# Reshaping a minibinder for an ASCH domain

A tryptophan on a helix, the only one at this site, is our landmark on the target, an ASCH domain-containing protein from Enterobacterales. The site also takes in a loop studded with prolines and a strand carrying two arginines. Our binder was a minibinder of 93 residues.

Here is the target: MTVDELQQKYPGAPAWGFGDSPHMADELGALVAYGTKRASCSDYHAWRQDGEPVLPGDYHIILNGAGEPLCVIRTHTLRLVKFCDVTEQLAALEGEGDLSLAYWRKEHEAFFTRAGCFSPDMPLMFEEFDLVERC

And here is the starting design: GRIRIRLRIRVRGRTILFRAEAEDGFVILRFLTDVDGDDPDAVRAFFRRLAIALADPDFDEEDLRFLIRQARRLLREEDEDDFSIDYEYEEEN

Predicted starting complex, target first:
Amino acid sequence: MTVDELQQKYPGAPAWGFGDSPHMADELGALVAYGTKRASCSDYHAWRQDGEPVLPGDYHIILNGAGEPLCVIRTHTLRLVKFCDVTEQLAALEGEGDLSLAYWRKEHEAFFTRAGCFSPDMPLMFEEFDLVERC
Amino acid sequence: GRIRIRLRIRVRGRTILFRAEAEDGFVILRFLTDVDGDDPDAVRAFFRRLAIALADPDFDEEDLRFLIRQARRLLREEDEDDFSIDYEYEEEN
Repeated sequence: MTVDELQQKYPGAPAWGFGDSPHMADELGALVAYGTKRASCSDYHAWRQDGEPVLPGDYHIILNGAGEPLCVIRTHTLRLVKFCDVTEQLAALEGEGDLSLAYWRKEHEAFFTRAGCFSPDMPLMFEEFDLVERC
Repeated sequence: GRIRIRLRIRVRGRTILFRAEAEDGFVILRFLTDVDGDDPDAVRAFFRRLAIALADPDFDEEDLRFLIRQARRLLREEDEDDFSIDYEYEEEN
């Protein structure tokens, strides 16, 4: 099913890939499609300034690094939480690495440092989602 | 303290049940019912504004009532005549 066909099935669903590279989009997208990754987070200030920010109930079409659809997800929970206050339970929902908070902190500090916004007390918009279908 | 808000929005024949909690800069927003992509723009704007407002440690029930008044006004501007917004607001030590 193409992105256009999925957007007809899920009106208003944006199509995008996780991470800041095609390689990350492949890896993180696979975790989502397997049901392992059930959460994601972003800089709260970027979320606030987005013209179409993620809201609970929204469908999203997840793409791989080549821009091909992998699956559809639906957000059901948003959490505003500081980076330093992310818990072991929240970190595990992101489904990355060994699921530990230590792994989550290391990888996300690196990610937000590359994006130019890291600080230990940066506010995050942490979203939880369900897998709706695989493509 | 800890703030807990429960919202019930009836619009276009649907009921949206929504829970928000805020404590010391920690905010949780959760829909308890399915949300339709066809919900009025005013409803989406309300939830966005509520999420932003709850991040302010000075948020109180007057702020919630103001946001609800704005949502009701925008719904009427969108020609939604059959709607209701009801809430419960609790604050803990």

The structures and binding effects I describe were all predicted, never measured, and they could be mistaken. Each mutant was made from the running best and compared with it.

## R44Y+I52M

Once R44Y+I52M was in the sequence, predicted affinity was lower. Both positions lay on the binder's helix, where a positive charge gave way to an aromatic ring and a branched side chain to a flexible one. Neither this mutant nor the start could be placed reliably on the target, so contacts offered no explanation.

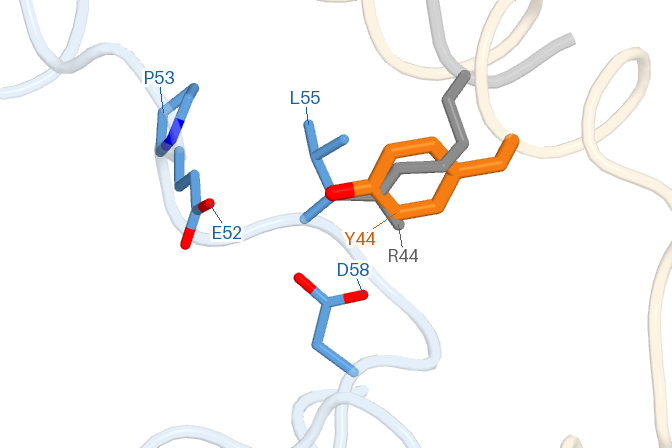
Binder replacement R44Y, with the old side chain in gray, the new one in orange, and target residues E52, P53, L55 and D58 in blue. Only one of the repeated predictions is pictured each time, with dashes for its possible hydrogen bonds; a bond that most other predictions lack is treated as absent in the text.

## I52K

I'd call I52K a predicted loser for binding the target. It put a charged lysine at a hydrophobic position on the helix. Perhaps charge was unwelcome there, but the binding geometry remained too uncertain to say. The start stayed the running best.

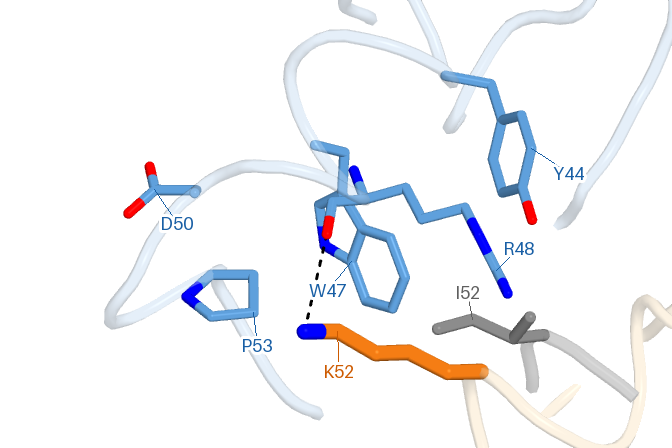
Binder replacement I52K with target residues Y44, W47 and R48.

## F31L

In terms of binding the target, F31L made the binder far superior to the running best, by prediction. With leucine on the binder's third strand, a credible complex appeared. L31 rested against target P56 and H76, and its backbone hydrogen-bonded to that of H76.

My inference is that phenylalanine was too bulky to let the two strands meet, while leucine fitted and still supplied a hydrophobic surface. F31L was carried forward.

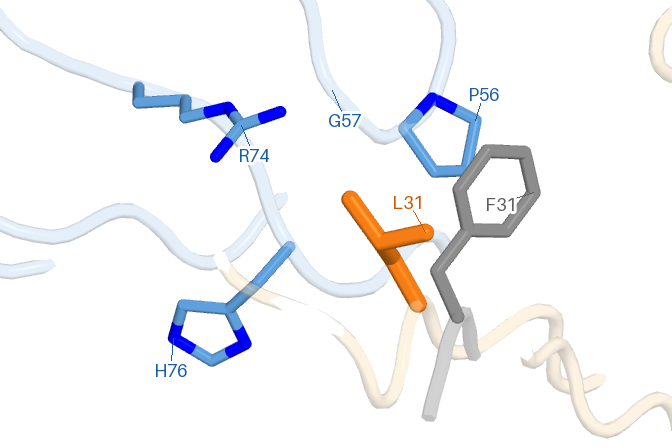
Binder replacement F31L with target residues P56, G57, R74 and H76.

## R44N+I52W

With R44N+I52W in the sequence, computed affinity was far lower. On the binder's helix, R44 had lain against target L55 and formed a salt bridge with D58, while I52 had nestled against target W47 and R48. The mutant no longer docked convincingly. Short, neutral asparagine could not make that salt bridge, and tryptophan may have been too large, but I cannot divide the blame.

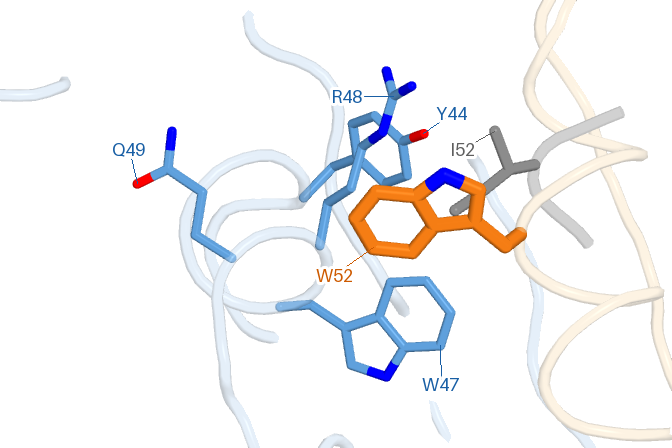
Binder replacement I52W with target residues Y44, W47, R48 and Q49.

## R30Y

I'd call R30Y a heavy loser for predicted binding. On the third strand, binder R30 had hydrogen-bonded to target T77 while sitting near the positive charge of target R79. Tyrosine removed that repulsion and leaned on T77, but without the hydrogen bond. Binder I28 and L29 gained contacts with target R79 and L78, respectively, whereas L31 lost its packing against target H76. The large ring may have disturbed the strand's fit.

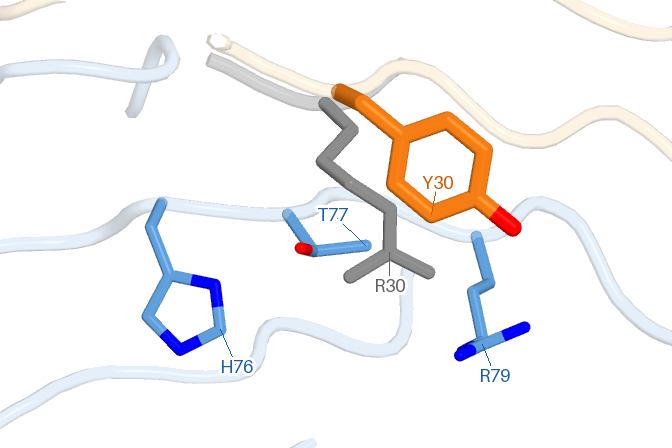
Binder replacement R30Y with target residues H76, T77 and R79.

## I28V+D39F

In terms of modelled binding, I28V+D39F made the binder far superior to the running best. On the third strand, I28 had only grazed target T77, L78 and R79, whereas the smaller valine settled against R79. In a binder loop, D39 had lacked a steady partner, and phenylalanine now lay against target G57, where the absence of a side chain can leave room for a ring.

Elsewhere, the backbone of binder G37 gained hydrogen bonds to target Y59 and R74, and binder F26 reached target D85, although L31 let go of target P56. Both replacements were kept, and the credit belonged to the pair.

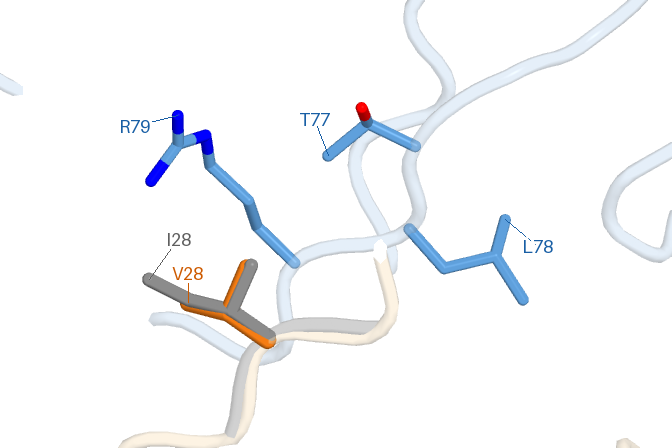
Binder replacement I28V with target residues T77, L78 and R79.

## D38N+R44V

Once D38N+R44V was in place, expected affinity was much lower. Valine on the helix still touched target L55, but the salt bridge to D58 was gone. In the loop, D38 had brushed target P11 and Y59, and asparagine found no lasting contact. Binder G37 also lost its hydrogen bonds, and binder F47 came away from target P56. Loop and helix both seemed to loosen, and either replacement could have been responsible.

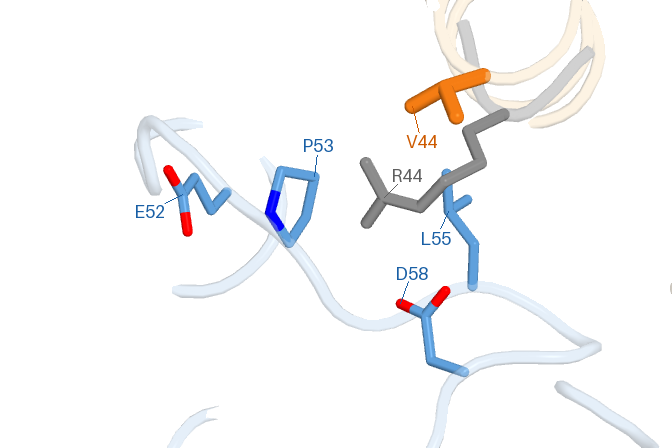
Binder replacement R44V with target residues L55 and D58.

## D36L+R48F

I'd call D36L+R48F neutral for predicted binding. Loop position 36 only skimmed target Y59 and R74, before and after. On the helix, binder R48 had hydrogen-bonded to the backbone of target R48 and D50 while lying across P53 and L55. Phenylalanine gave up those bonds, kept the packing and extended it to target W47 and R48. That may have been an even trade, and the running best did not change.

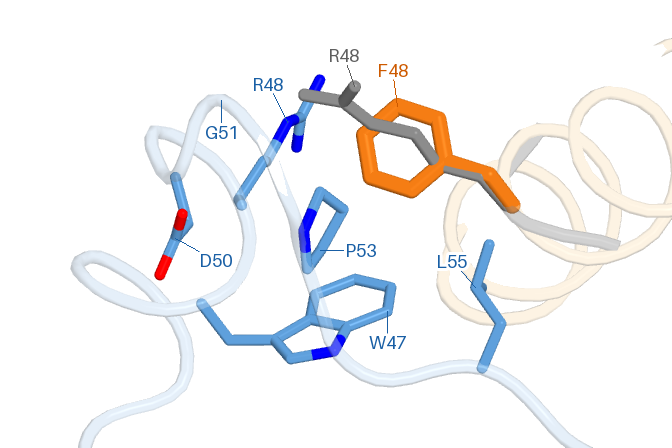
Binder replacement R48F with target residues W47, R48, D50, P53 and L55.

## F18L+F26R+V27S+L29V

For binding the target, F18L+F26R+V27S+L29V was predicted to make the binder superior to the running best. On the second strand, position 18 lost its contact with target P56. On the third, position 26 left target V81 and D85 and merely brushed L80, while S27 lacked valine's packing against L80. The backbone hydrogen bonds from positions 27 and 29 to target L80 and L78 survived, but binder R48 lost its bond to the backbone of target R48.

These contacts did not explain the gain. All four replacements went forward together.

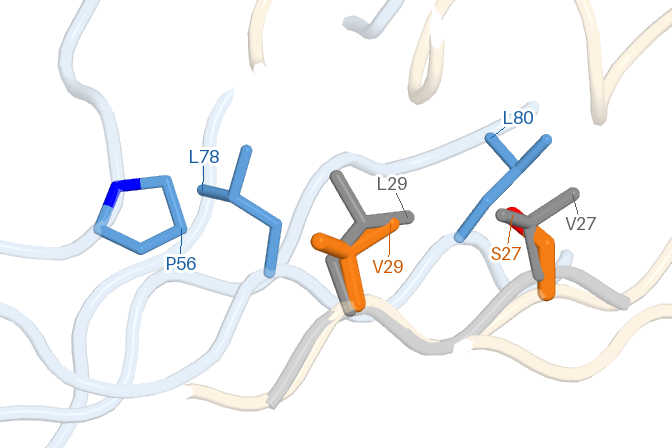
Binder replacements L29V and V27S with target residues P56, L78 and L80.

## R30E

Once R30E was in the sequence, predicted affinity was essentially unchanged. Glutamate kept this strand position against target T77 and removed the like-charge pairing with target R79, so you might have expected a gain. However, binder V28 lost its contact with R79, and binder R19 now brought another positive charge close to it. The effects may have cancelled. R30 stayed.

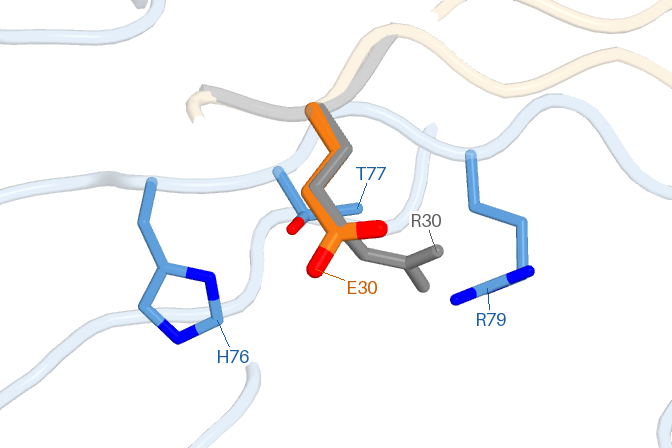
Binder replacement R30E with target residues H76, T77 and R79.

## L31V

I'd call L31V neutral for modelled binding. Valine preserved the strand's backbone hydrogen bond with target H76, while its side chain met target P56 instead of H76. Apparently either modest aliphatic residue could serve where phenylalanine had fared poorly. The running best kept leucine.

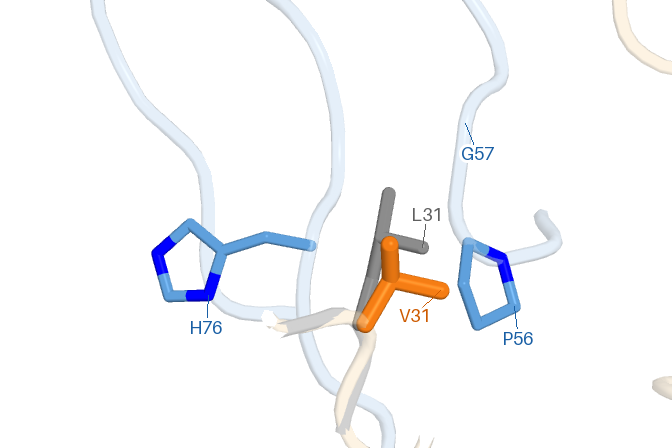
Binder replacement L31V with target residues P56, G57 and H76.

## R44E+I52M

In terms of computed binding, R44E+I52M made the binder inferior to the running best. Methionine kept the helix against target W47 and R48, much as isoleucine had. Glutamate at 44 lost the contact with target L55 and turned the salt bridge with D58 into a meeting of negative charges. Binder R48 gained a hydrogen bond to the backbone of target G51. I suspect the charge reversal, although it was not tested alone.

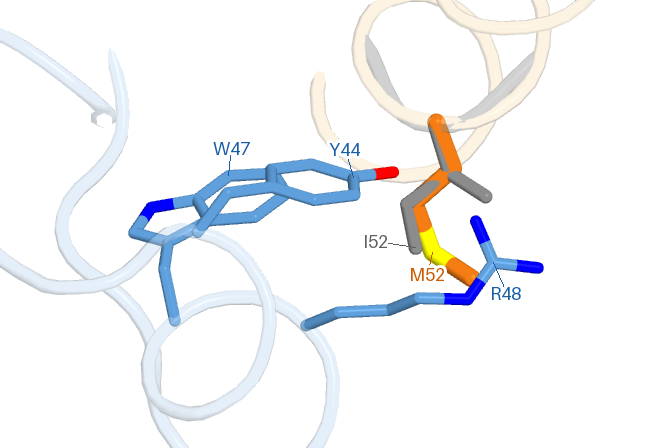
Binder replacement I52M with target residues Y44, W47 and R48.

## V28L+R30T+D36E+A55I

With V28L+R30T+D36E+A55I in the sequence, predicted affinity was far lower. On the strand, L28 still met target R79, and T30 hydrogen-bonded to target T77 where arginine had rested against it. Loop position 36 stayed at the fringe of target Y59 and R74.

On the helix, A55 had scarcely reached target Y44 and L80, and isoleucine pressed against both. Binder R48 regained its bond to the backbone of target R48, but binder A51 lost target W47. The extra bulk at 55 might have propped the helix away, though four simultaneous replacements left that a guess.

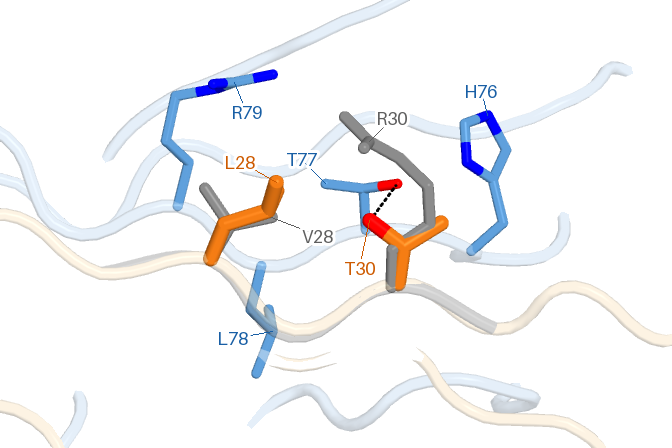
Binder replacements R30T and V28L with target residues T77, L78 and R79.

## L31R+F39L

I'd call L31R+F39L a big loser for predicted binding. R31 kept the strand's backbone bond with target H76 and shifted its packing from H76 to P56 and G57, but it brought a positive charge near target R74. In the loop, leucine failed to hold phenylalanine's contact with target G57.

Binder G37 lost its bonds to target Y59 and R74, which binder D36 engaged instead, and binder F47 left target P56. Repulsion, the missing ring or both could have accounted for the drop.

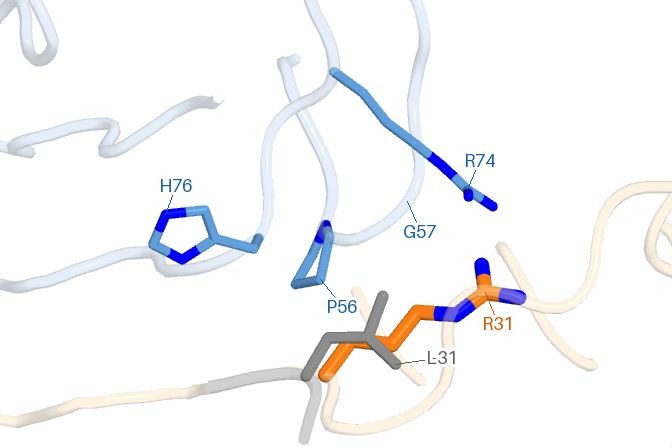
Binder replacement L31R with target residues P56, G57, R74 and H76.

## V29L

In terms of predicted binding, V29L left the binder on par with the running best. Restoring the original leucine preserved the strand's backbone hydrogen bond with target L78, although neighbouring R30 slipped off target T77. Position 29 seemed to work mainly through its backbone, which suggested that L29V had contributed little to the earlier gain. Valine stayed.

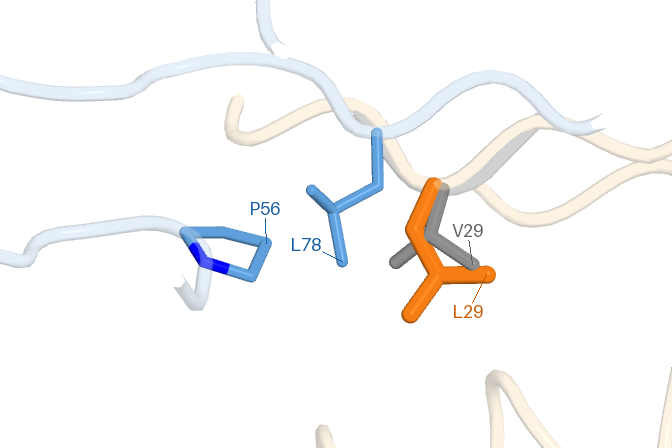
Binder replacement V29L with target residues P56 and L78.

## F39R+R44E+F47Y+R48T

Once F39R+R44E+F47Y+R48T was in the sequence, modelled affinity was lower. In the loop, R39 traded the contact with target G57 for a salt bridge to D58 and a hydrogen bond to the backbone of P56. On the helix, E44 still touched target L55 but faced D58 with a like charge. Y47 covered target L55 as well as P56, while short T48 lost the bond to target D50 and hardly reached P53 or L55.

Binder D34 gained a salt bridge with target R74, but G37 lost its hydrogen bonds and L31 its packing against target H76. The new salt bridges apparently did not repay the losses.

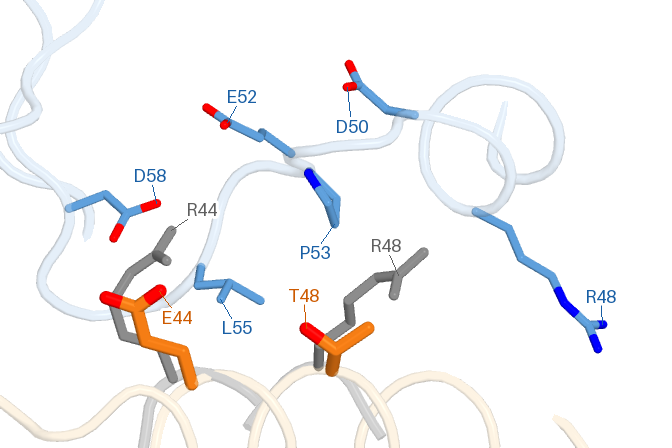
Binder replacements R48T and R44E with target residues D50, P53, L55 and D58.

## S27M+V29M

I'd call S27M+V29M neutral for expected binding. Both strand positions kept their backbone bonds, to target L80 and L78 respectively. M27 added side-chain contact with target L80 and M125, and binder L18 reached target P56. The extra hydrophobic contact brought no clear benefit, again suggesting that the backbone did the work here. Neither methionine was kept.

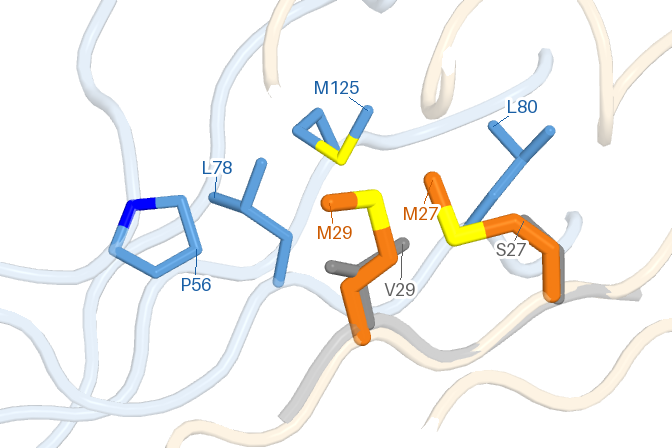
Binder replacements S27M and V29M with target residues P56, L78, L80 and M125.

## L32R+F47L+I52Y+E92R

For binding the target, L32R+F47L+I52Y+E92R was predicted to make the binder inferior to the running best. Position 32 in a loop and position 92 on the fourth strand had no stable target contact, before or after. On the helix, F47 had sat against target P56, whereas leucine only grazed L55 and P56. Y52 stayed against target W47 and R48 and added hydrogen bonding to the latter, but binder R48 lost its bond to target D50.

Losing the ring against proline was a plausible cost, though I cannot exclude the tyrosine or the added positive charge.

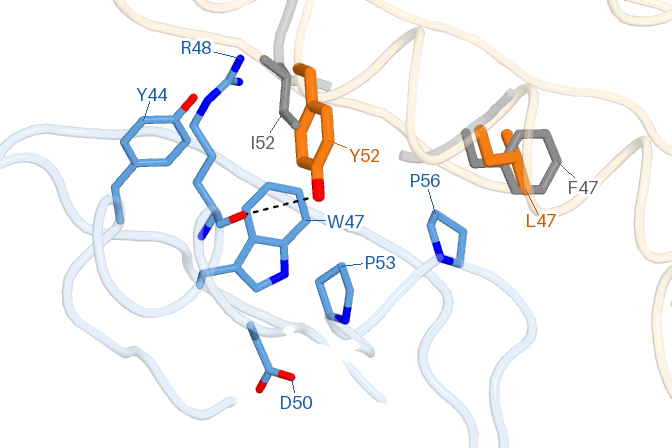
Binder replacements I52Y and F47L with target residues W47, R48, D50 and P56.

## The overall best

The best design carried F18L+F26R+V27S+I28V+L29V+F31L+D39F. It was predicted to bind far better than the start, and its interface was modelled with confidence.

Here is its sequence: GRIRIRLRIRVRGRTILLRAEAEDGRSVVRLLTDVDGDFPDAVRAFFRRLAIALADPDFDEEDLRFLIRQARRLLREEDEDDFSIDYEYEEEN

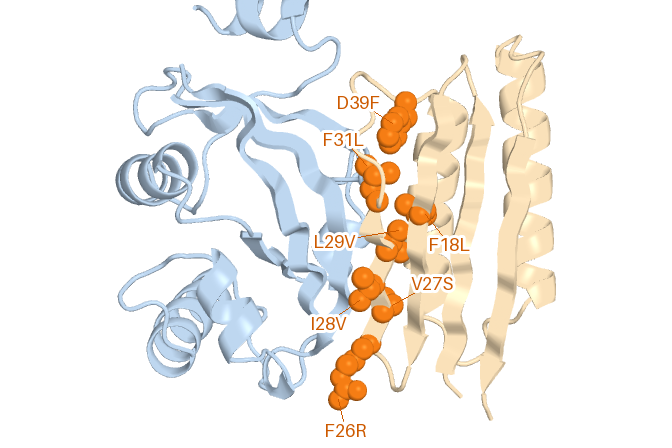
The whole final complex, with the target in pale blue, the binder in pale orange and the side chains that differ from the start as orange spheres.

## What this target wants from a binder

First, the predictions favored strand pairing, with the backbone of binder positions 27, 29 and 31 bonded to target L80, L78 and H76. Positions 27 and 29 tolerated several side chains. Position 31 did best with leucine or valine, and I would avoid phenylalanine and probably arginine there. Valine at 28 sat against target R79, and position 30 accepted arginine or glutamate but fared badly with tyrosine.

Second, they favored a loop with F39 against target G57, the backbone of V35 bonded to target R74, and that of G37 bonded to target Y59 and R74. Every mutant that lost the G37 bonds fell behind, though always alongside other changes.

Third, they favored a helix with arginine at 44 opposite target D58, phenylalanine at 47 against target P56, and a side chain at 48 large enough to cover target P53 and L55, such as arginine or phenylalanine. Binder A51 and I52 supplied compact hydrophobic surfaces for our landmark, target W47. Most of the helix evidence came from combined replacements, so hold it loosely, but the predictions argued against giving up the positive charge at 44, putting charge or a large ring at 52, or adding bulk at 55.